# Minibinder substitutions against a Bacillus licheniformis tetratricopeptide repeat protein

The target was a tetratricopeptide repeat protein from Bacillus licheniformis.

Target sequence: MYHILRAFKIYNNHELYTVRKIQCLFVIAGNYDDLMRHDKALPHLENALELAIEIDNKRLISSAYFNIANCHECMGDIDAAVEYAEKAVEINLKEEYNNLPQSLYYSTQLLFKQKNYERAIEIFLIG

Starting binder sequence: MSEKQLKRKKKQIRNLLKSLDPKEAEEVVDKMFEILDAMEKAGVEVSEELKEVLKEIKKELKNQ

Backbone model:
Amino acid sequence: MYHILRAFKIYNNHELYTVRKIQCLFVIAGNYDDLMRHDKALPHLENALELAIEIDNKRLISSAYFNIANCHECMGDIDAAVEYAEKAVEINLKEEYNNLPQSLYYSTQLLFKQKNYERAIEIFLIG
Amino acid sequence: MSEKQLKRKKKQIRNLLKSLDPKEAEEVVDKMFEILDAMEKAGVEVSEELKEVLKEIKKELKNQ
């Protein structure tokens, strides 16, 4: 019994530590983005995505996709931004997360920047 | 569609069109009507209130 409880505590601490590391990586990337150093932000966001996938935390995976999309948008790579924004929408739709409407609208805005109005309208009207 | 959702959609449409010149914005609104019409023909329920919002917006764009 004692060894099982100890293993459970170690497991919970590892996952909690990993979640906190992911959140720190989001903050670090945000600081680089504020400094207009998007090239330095992106590796931290990609590391956060890898860690979120490792622990199978779908909410953090979706958040990482959104942050990566926003980073690419800031660098003017609208095609990459759309790709990652749509990956976030896919998760939010499947998991029925409350932020789905916001993620659909963000994708709509990116598609407008891409001048892909037909796809943008389709995404927007999903509601 | 709820009144809250309709108000949100109206604000979002105006914001999306803001970056476009008036002629391009009219073309986008026309495309929205085309897609809504196609949805109705496919049997998807479409908000009549949303159509009225689009008519209002199109009229405003023509008067610019």
């Amino acid at each position: 019994m004692y060894h099982i409880l100890r293993a459970f505590k170690i497991y919970n601490n590892h996952e909690l530590y990993t979640v906190r590391k992911i959140q720190c990586l989001f903050v670090i990337a945000g600081n680089y983005d504020d400094l207009m150093r998007h090239d330095k932000a992106l590796p931290h966001l990609e590391n956060a995505l890898e860690l979120a996938i490792e622990i199978d935390n779908k909410r953090l995976i979706s958040s990482a996709y959104f942050n990566i999309a926003n980073c690419h948008e800031c660098m003017g790579d609208i095609d990459a931004a759309v790709e990652y924004a749509e990956k976030a929408v896919e998760i939010n739709l499947k998991e029925e997360y409350n932020n789905l409407p916001q993620s659909l609208y963000y994708s709509t805005q990116l598609l407008f920047k891409q001048k892909n109005y037909e796809r943008a309208i389709e995404i927007f009207l999903i509601g | 569609m709820s009144e809250k959702q309709l108000k949100r959609k109206k604000k979002q449409i105006r914001n999306l069109l803001k970056s476009l010149d008036p002629k391009e914005a009219e073309e986008v609104v026309d495309k929205m009507f085309e897609i809504l019409d196609a949805m109705e023909k496919a049997g998807v329920e479409v908000s009549e209130e949303l159509k009225e919002v689009l008519k209002e917006i199109k009229k405003e764009l023509k008067n610019q």

All structures were computer models, and every effect on binding was predicted from them rather than measured.

## Contacts around target Y117, F124 and F112

The first mutant carried E24D in binder helix 2, where the glutamate had lain against target Y117 and hydrogen-bonded to it. Predicted binding was weaker, and the starting design remained the incumbent. D24 made no consistent contact with the target. Aspartate keeps the charge but is one methylene shorter, which probably left the tyrosine out of reach.

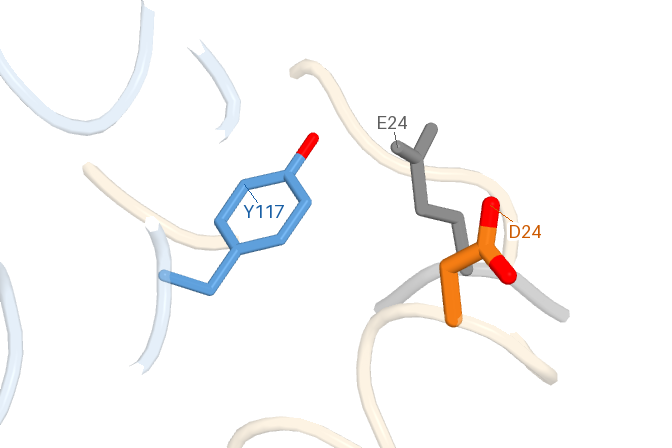
E24D beside target Y117, with the old side chain in gray, the new one in orange and target residues in blue. In every panel, a dashed line is a polar contact in that particular model; only those that persist from model to model count as bonds in the text.

K9V replaced a helix 1 lysine that touched target F124 and hydrogen-bonded to its backbone. This mutant was predicted to bind much more weakly. It could not be placed reliably on the target, so its contacts were unknown. A short, branched valine may be a poor stand-in for a long side chain with a polar tip.

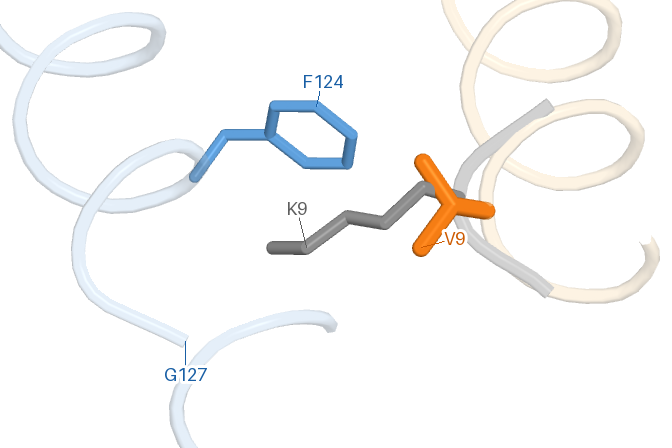
K9V with target F124 and G127.

In the loop between the binder helices, L20 rested against target F112 and Y117. With L20F, predicted binding became much weaker. F20 touched only F112, and the interface rearranged: binder N15 lost its hydrogen bond to target Y105, and L16 left Y105 and T108. New contacts elsewhere, including a hydrogen bond from binder R8 to the target G127 backbone, did not compensate. The ring was probably too bulky for the original fit.

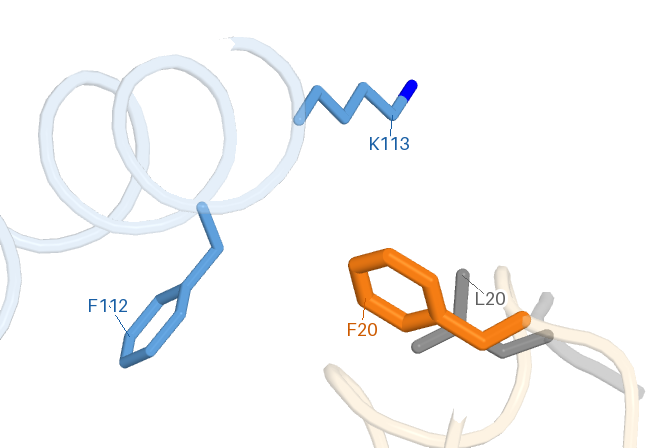
L20F with target F112 and K113, the old binder laid onto the new pose.

Q12Y put tyrosine in place of a helix 1 glutamine that contacted target Y105 and F124. The result was much weaker predicted binding, with no dependable model of the complex. A rigid ring may not fit beside the two target aromatics as the slender glutamine did.

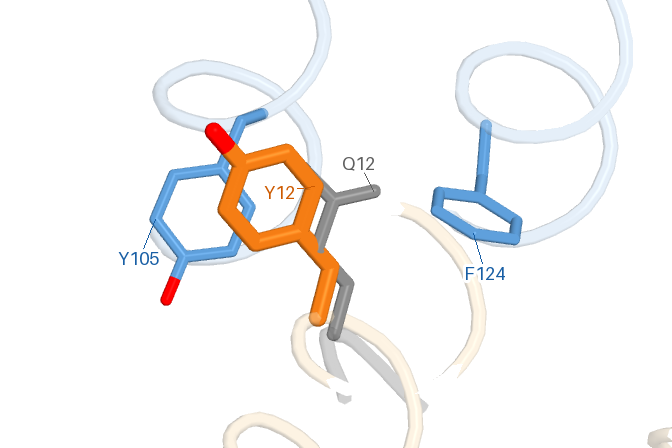
Q12Y with target Y105 and F124.

K9F exchanged the lysine at target F124 for phenylalanine, and predicted binding was far weaker. The binder's position was uncertain. Although aromatic rings can pack well together, this site seemed to prefer a flexible, polar side chain.

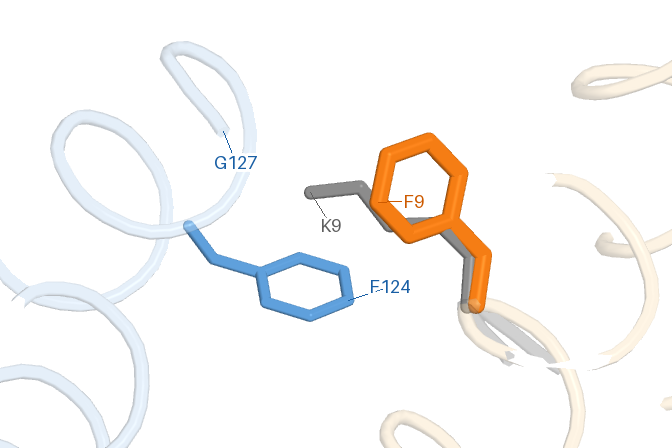
K9F with target F124 and G127.

V28F enlarged a helix 2 valine that sat against target F112 and Y117. Predicted binding weakened. F28 kept those contacts and reached target I121, while binder M32 gained target F124. However, binder L16 lost F124, L20 lost Y117, and E24 lost its hydrogen bond to Y117. The extra bulk apparently gained contact at its neighbors' expense.

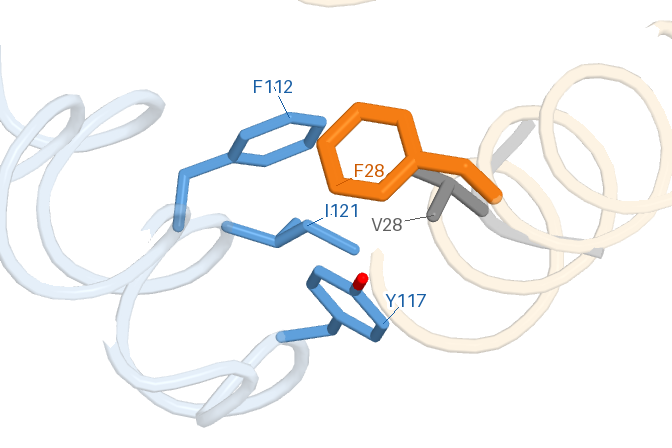
V28F with target F112, Y117 and I121.

K9G removed the side chain that had lain along target F124 and bonded to its backbone. Binding was predicted to be much weaker, and no reliable arrangement of the complex emerged. Glycine offers little surface to a neighboring ring and tends to destabilize helices, and either could have contributed.

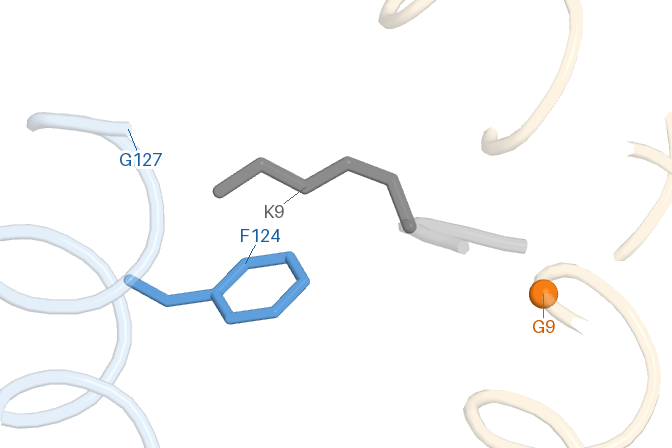
K9G with target F124 and G127, the mutant laid onto the earlier design's pose.

## The Y105 patch and the adjoining aromatic surface

Q12L substituted a hydrophobic residue of similar size for the glutamine touching target Y105 and F124. Predicted binding was much weaker. L12 retained both contacts and added target Q109, while binder R8 and K9 met Y105 and M32 met F124. As with L20F, binder N15 lost its bond to Y105, and L16 lost Y105 and T108. This suggested that shifting helix 1 cost more than the new contacts returned.

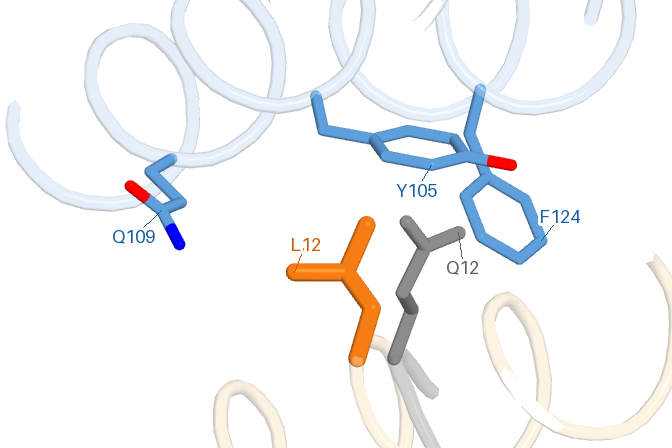
Q12L with target Y105, Q109 and F124.

E24Y placed an aromatic ring where the binder glutamate had touched and hydrogen-bonded to target Y117. The prediction was for far weaker binding. The complex was too uncertain for contacts to be read, but tyrosine's hydroxyl was presumably no substitute for the carboxylate.

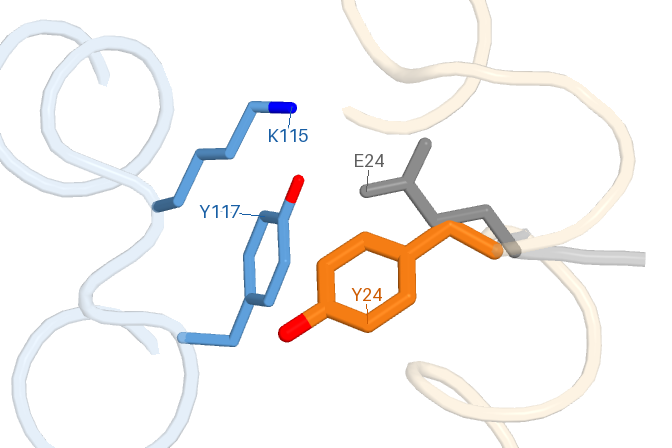
E24Y with target K115 and Y117, the mutant laid onto the earlier design's pose.

Q12A cut the glutamine beside target Y105 and F124 back to a methyl group. Predicted binding fell sharply, and the model gave no trustworthy placement. Because alanine suits helices and is unlikely to clash, the glutamine side chain itself appeared to contribute.

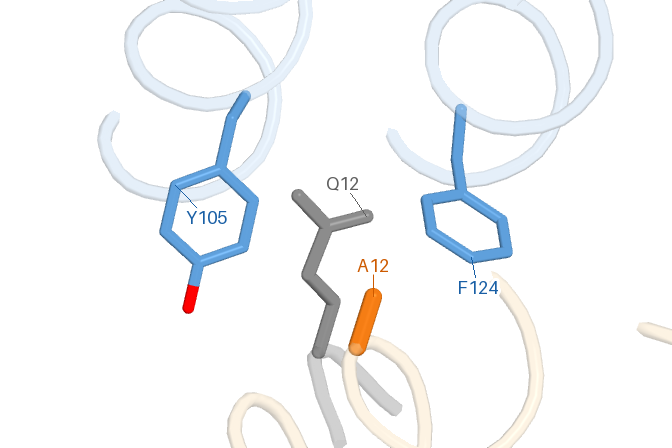
Q12A with target Y105 and F124.

L20Y introduced tyrosine at the binder loop position that touched target F112 and Y117. Much weaker binding was predicted. Y20 hydrogen-bonded to the F112 backbone but lost the leucine's nonpolar contacts. Binder K31 and I35 moved against target Y117 and M32 against F112, while N15 and L16 lost the same contacts as in L20F. The resemblance pointed to aromatic bulk as the cause.

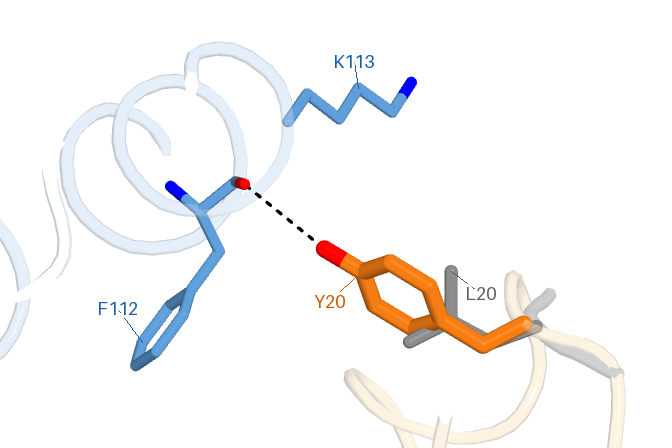
L20Y with target F112 and K113, the old binder laid onto the new pose.

Binder L16, in helix 1, was surrounded by target Y105, T108, Q109, F112 and F124. L16N made predicted binding much weaker and left the binding mode unresolved. Asparagine is not much smaller than leucine, but burying its amide among these rings would probably be costly.

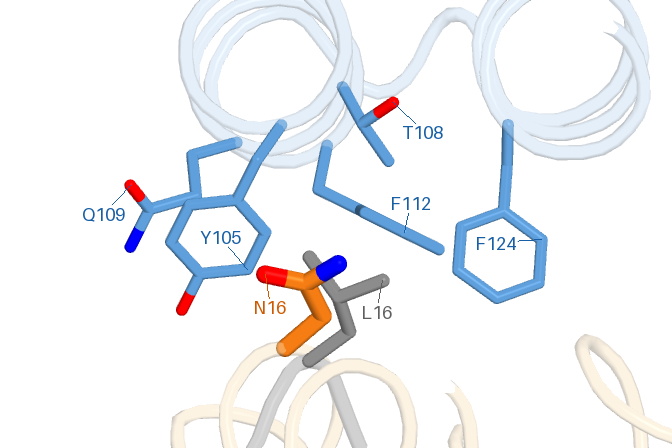
L16N with target Y105, T108, Q109, F112 and F124.

L16F put a larger hydrophobic residue into the same pocket between target Y105, F112 and F124. It too was predicted to bind far more weakly, without a reliable docked structure. Together, the two mutants suggested that the pocket needed leucine's shape as well as its nonpolar character.

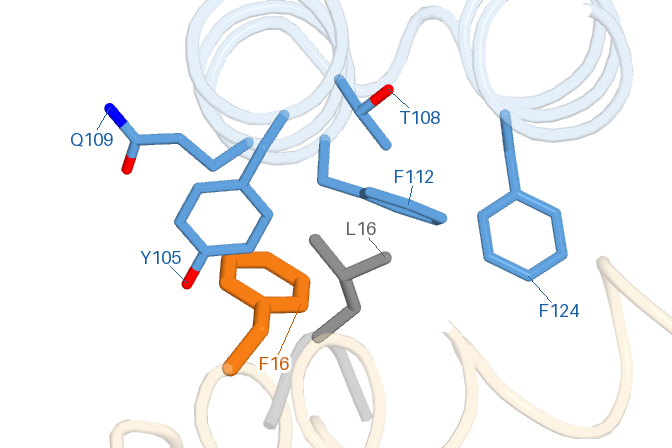
L16F with target Y105, T108, Q109, F112 and F124.

Q12I brought a β-branched side chain to the glutamine's site by target Y105 and F124. Predicted binding was much weaker, and the contacts could not be established. Small, aliphatic and aromatic replacements had all fared poorly, implying that glutamine's unbranched shape or its amide mattered, although it showed no hydrogen bond to the target.

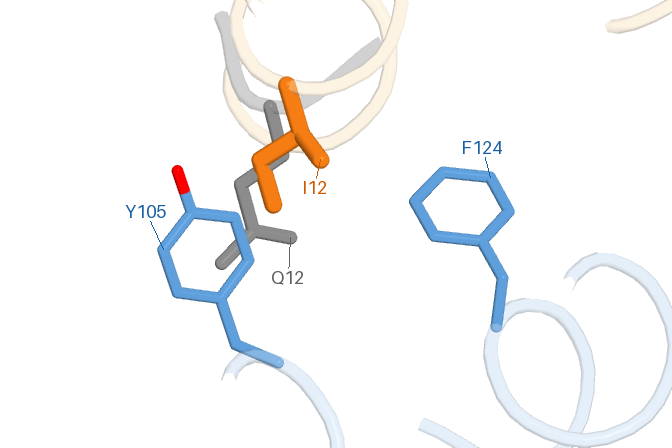
Q12I with target Y105 and F124.

## The flanks near target L125, F124 and Y117

M39R changed a helix 2 methionine that only grazed target L125. Predicted binding was stronger, and this mutant became the incumbent. R39 lay against L125 and hydrogen-bonded to its backbone. Arginine probably suited this edge because its long stem could cover the leucine while its charged tip reached a backbone oxygen.

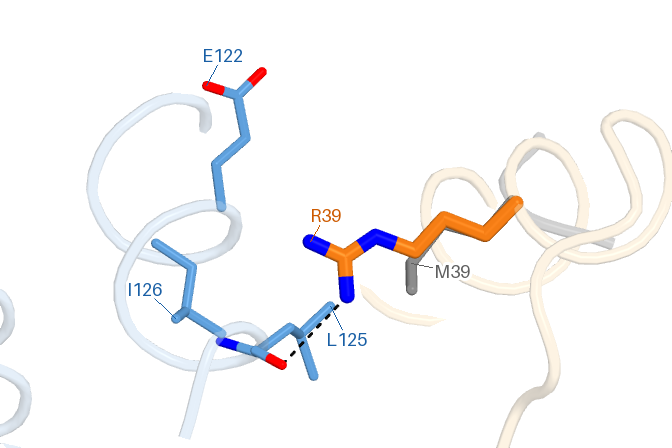
M39R with target E122, L125 and I126.

In the M39R incumbent, binder K9 touched target F124 and hydrogen-bonded to the backbones of F124 and G127. K9E left predicted binding essentially unchanged and was not carried forward. E9 kept the F124 contact without the hydrogen bonds. Binder E24 lost its packing against target Y117, I35 lost L125, and R39 lost its hydrogen bond. These losses did not explain the neutral outcome. Length and polarity may have mattered more than positive charge, although the earlier position 9 mutants had lacked R39.

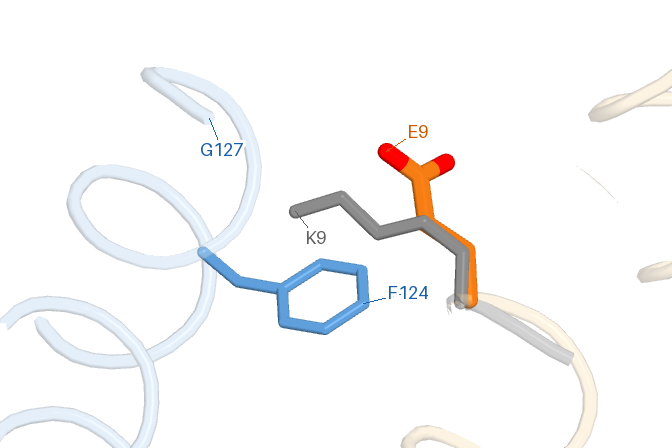
K9E with target F124 and G127.

E24Y was then tested in the M39R background, where binder E24 formed a salt bridge with target K115 in addition to its packing and hydrogen bond with Y117. Predicted binding was weaker, so the incumbent stood. Y24 still touched Y117 but made neither polar interaction. With E24D, this suggested a need for both glutamate's charge and its reach.

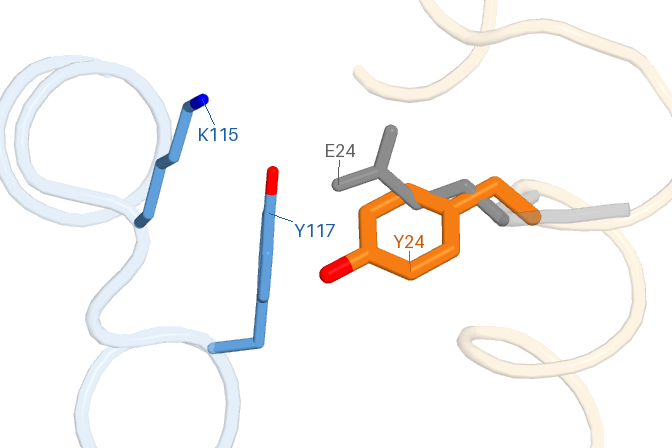
E24Y with target K115 and Y117.

## The binder loop beside target F112

L20I replaced the loop leucine contacting target F112 and Y117 with its isomer. The mutant had stronger predicted binding and became the incumbent, carrying M39R with it. I20 touched the same residues, so the contacts alone did not account for the gain. Earlier branching may have improved the fit or steadied the loop without the bulk of an aromatic ring.

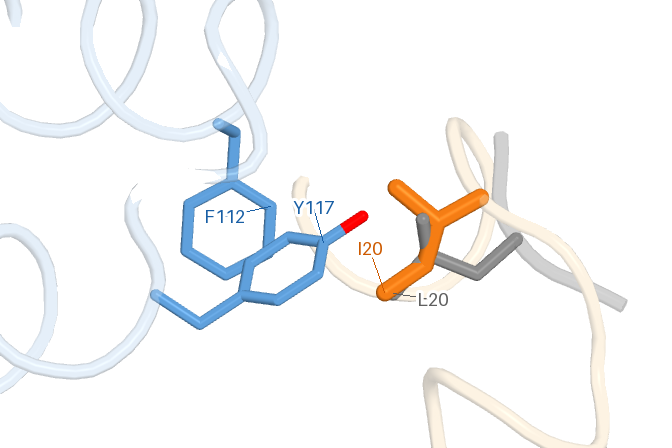
L20I with target F112 and Y117.

S19T added a methyl group to a helix 1 serine that lay only marginally against target F112. Predicted binding was about the same, and the substitution was not retained. T19 made equally slight contact, probably because this position was too peripheral for a small change to matter.

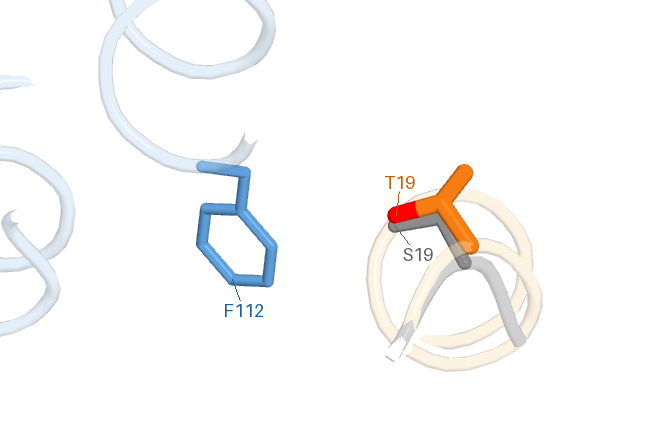
S19T with target F112.

## The interface and its preferences

The best design was L20I/M39R, with stronger predicted binding than the starting design and a confidently modelled interface.

Final binder sequence: MSEKQLKRKKKQIRNLLKSIDPKEAEEVVDKMFEILDAREKAGVEVSEELKEVLKEIKKELKNQ

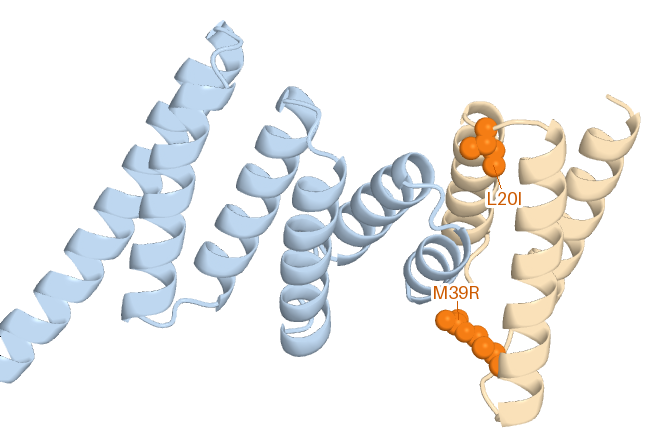
The final complex, with the target in pale blue, the binder in pale orange and the side chains changed by L20I/M39R as orange spheres.

The predictions favored a close aliphatic fit to the target's aromatic surface. Binder position 16 was best served by leucine, enclosed by target Y105, T108, Q109, F112 and F124. Isoleucine was preferred at position 20, against F112 and Y117, and valine outperformed phenylalanine at position 28. Binder I13 touched target F124, K31, M32 and I35 covered I121, and L36 met L125, although these positions were not varied.

Around this core, the predictions favored long polar side chains: glutamine at binder position 12 beside target Y105 and F124, glutamate at 24 to reach K115 and Y117, and lysine or glutamate at 9 along F124. Arginine was favored at 39, where the final model kept its contact with L125 but not its hydrogen bond, leaving that bond's importance uncertain.

The changes to avoid were aromatic rings at binder positions 9, 12, 16, 20, 24 and 28, short side chains at 9, 12 and 24, hydrophobic replacements at 12, and a polar residue at 16. Added contacts did not improve predicted binding when they came with the loss of existing ones, particularly those of binder L16.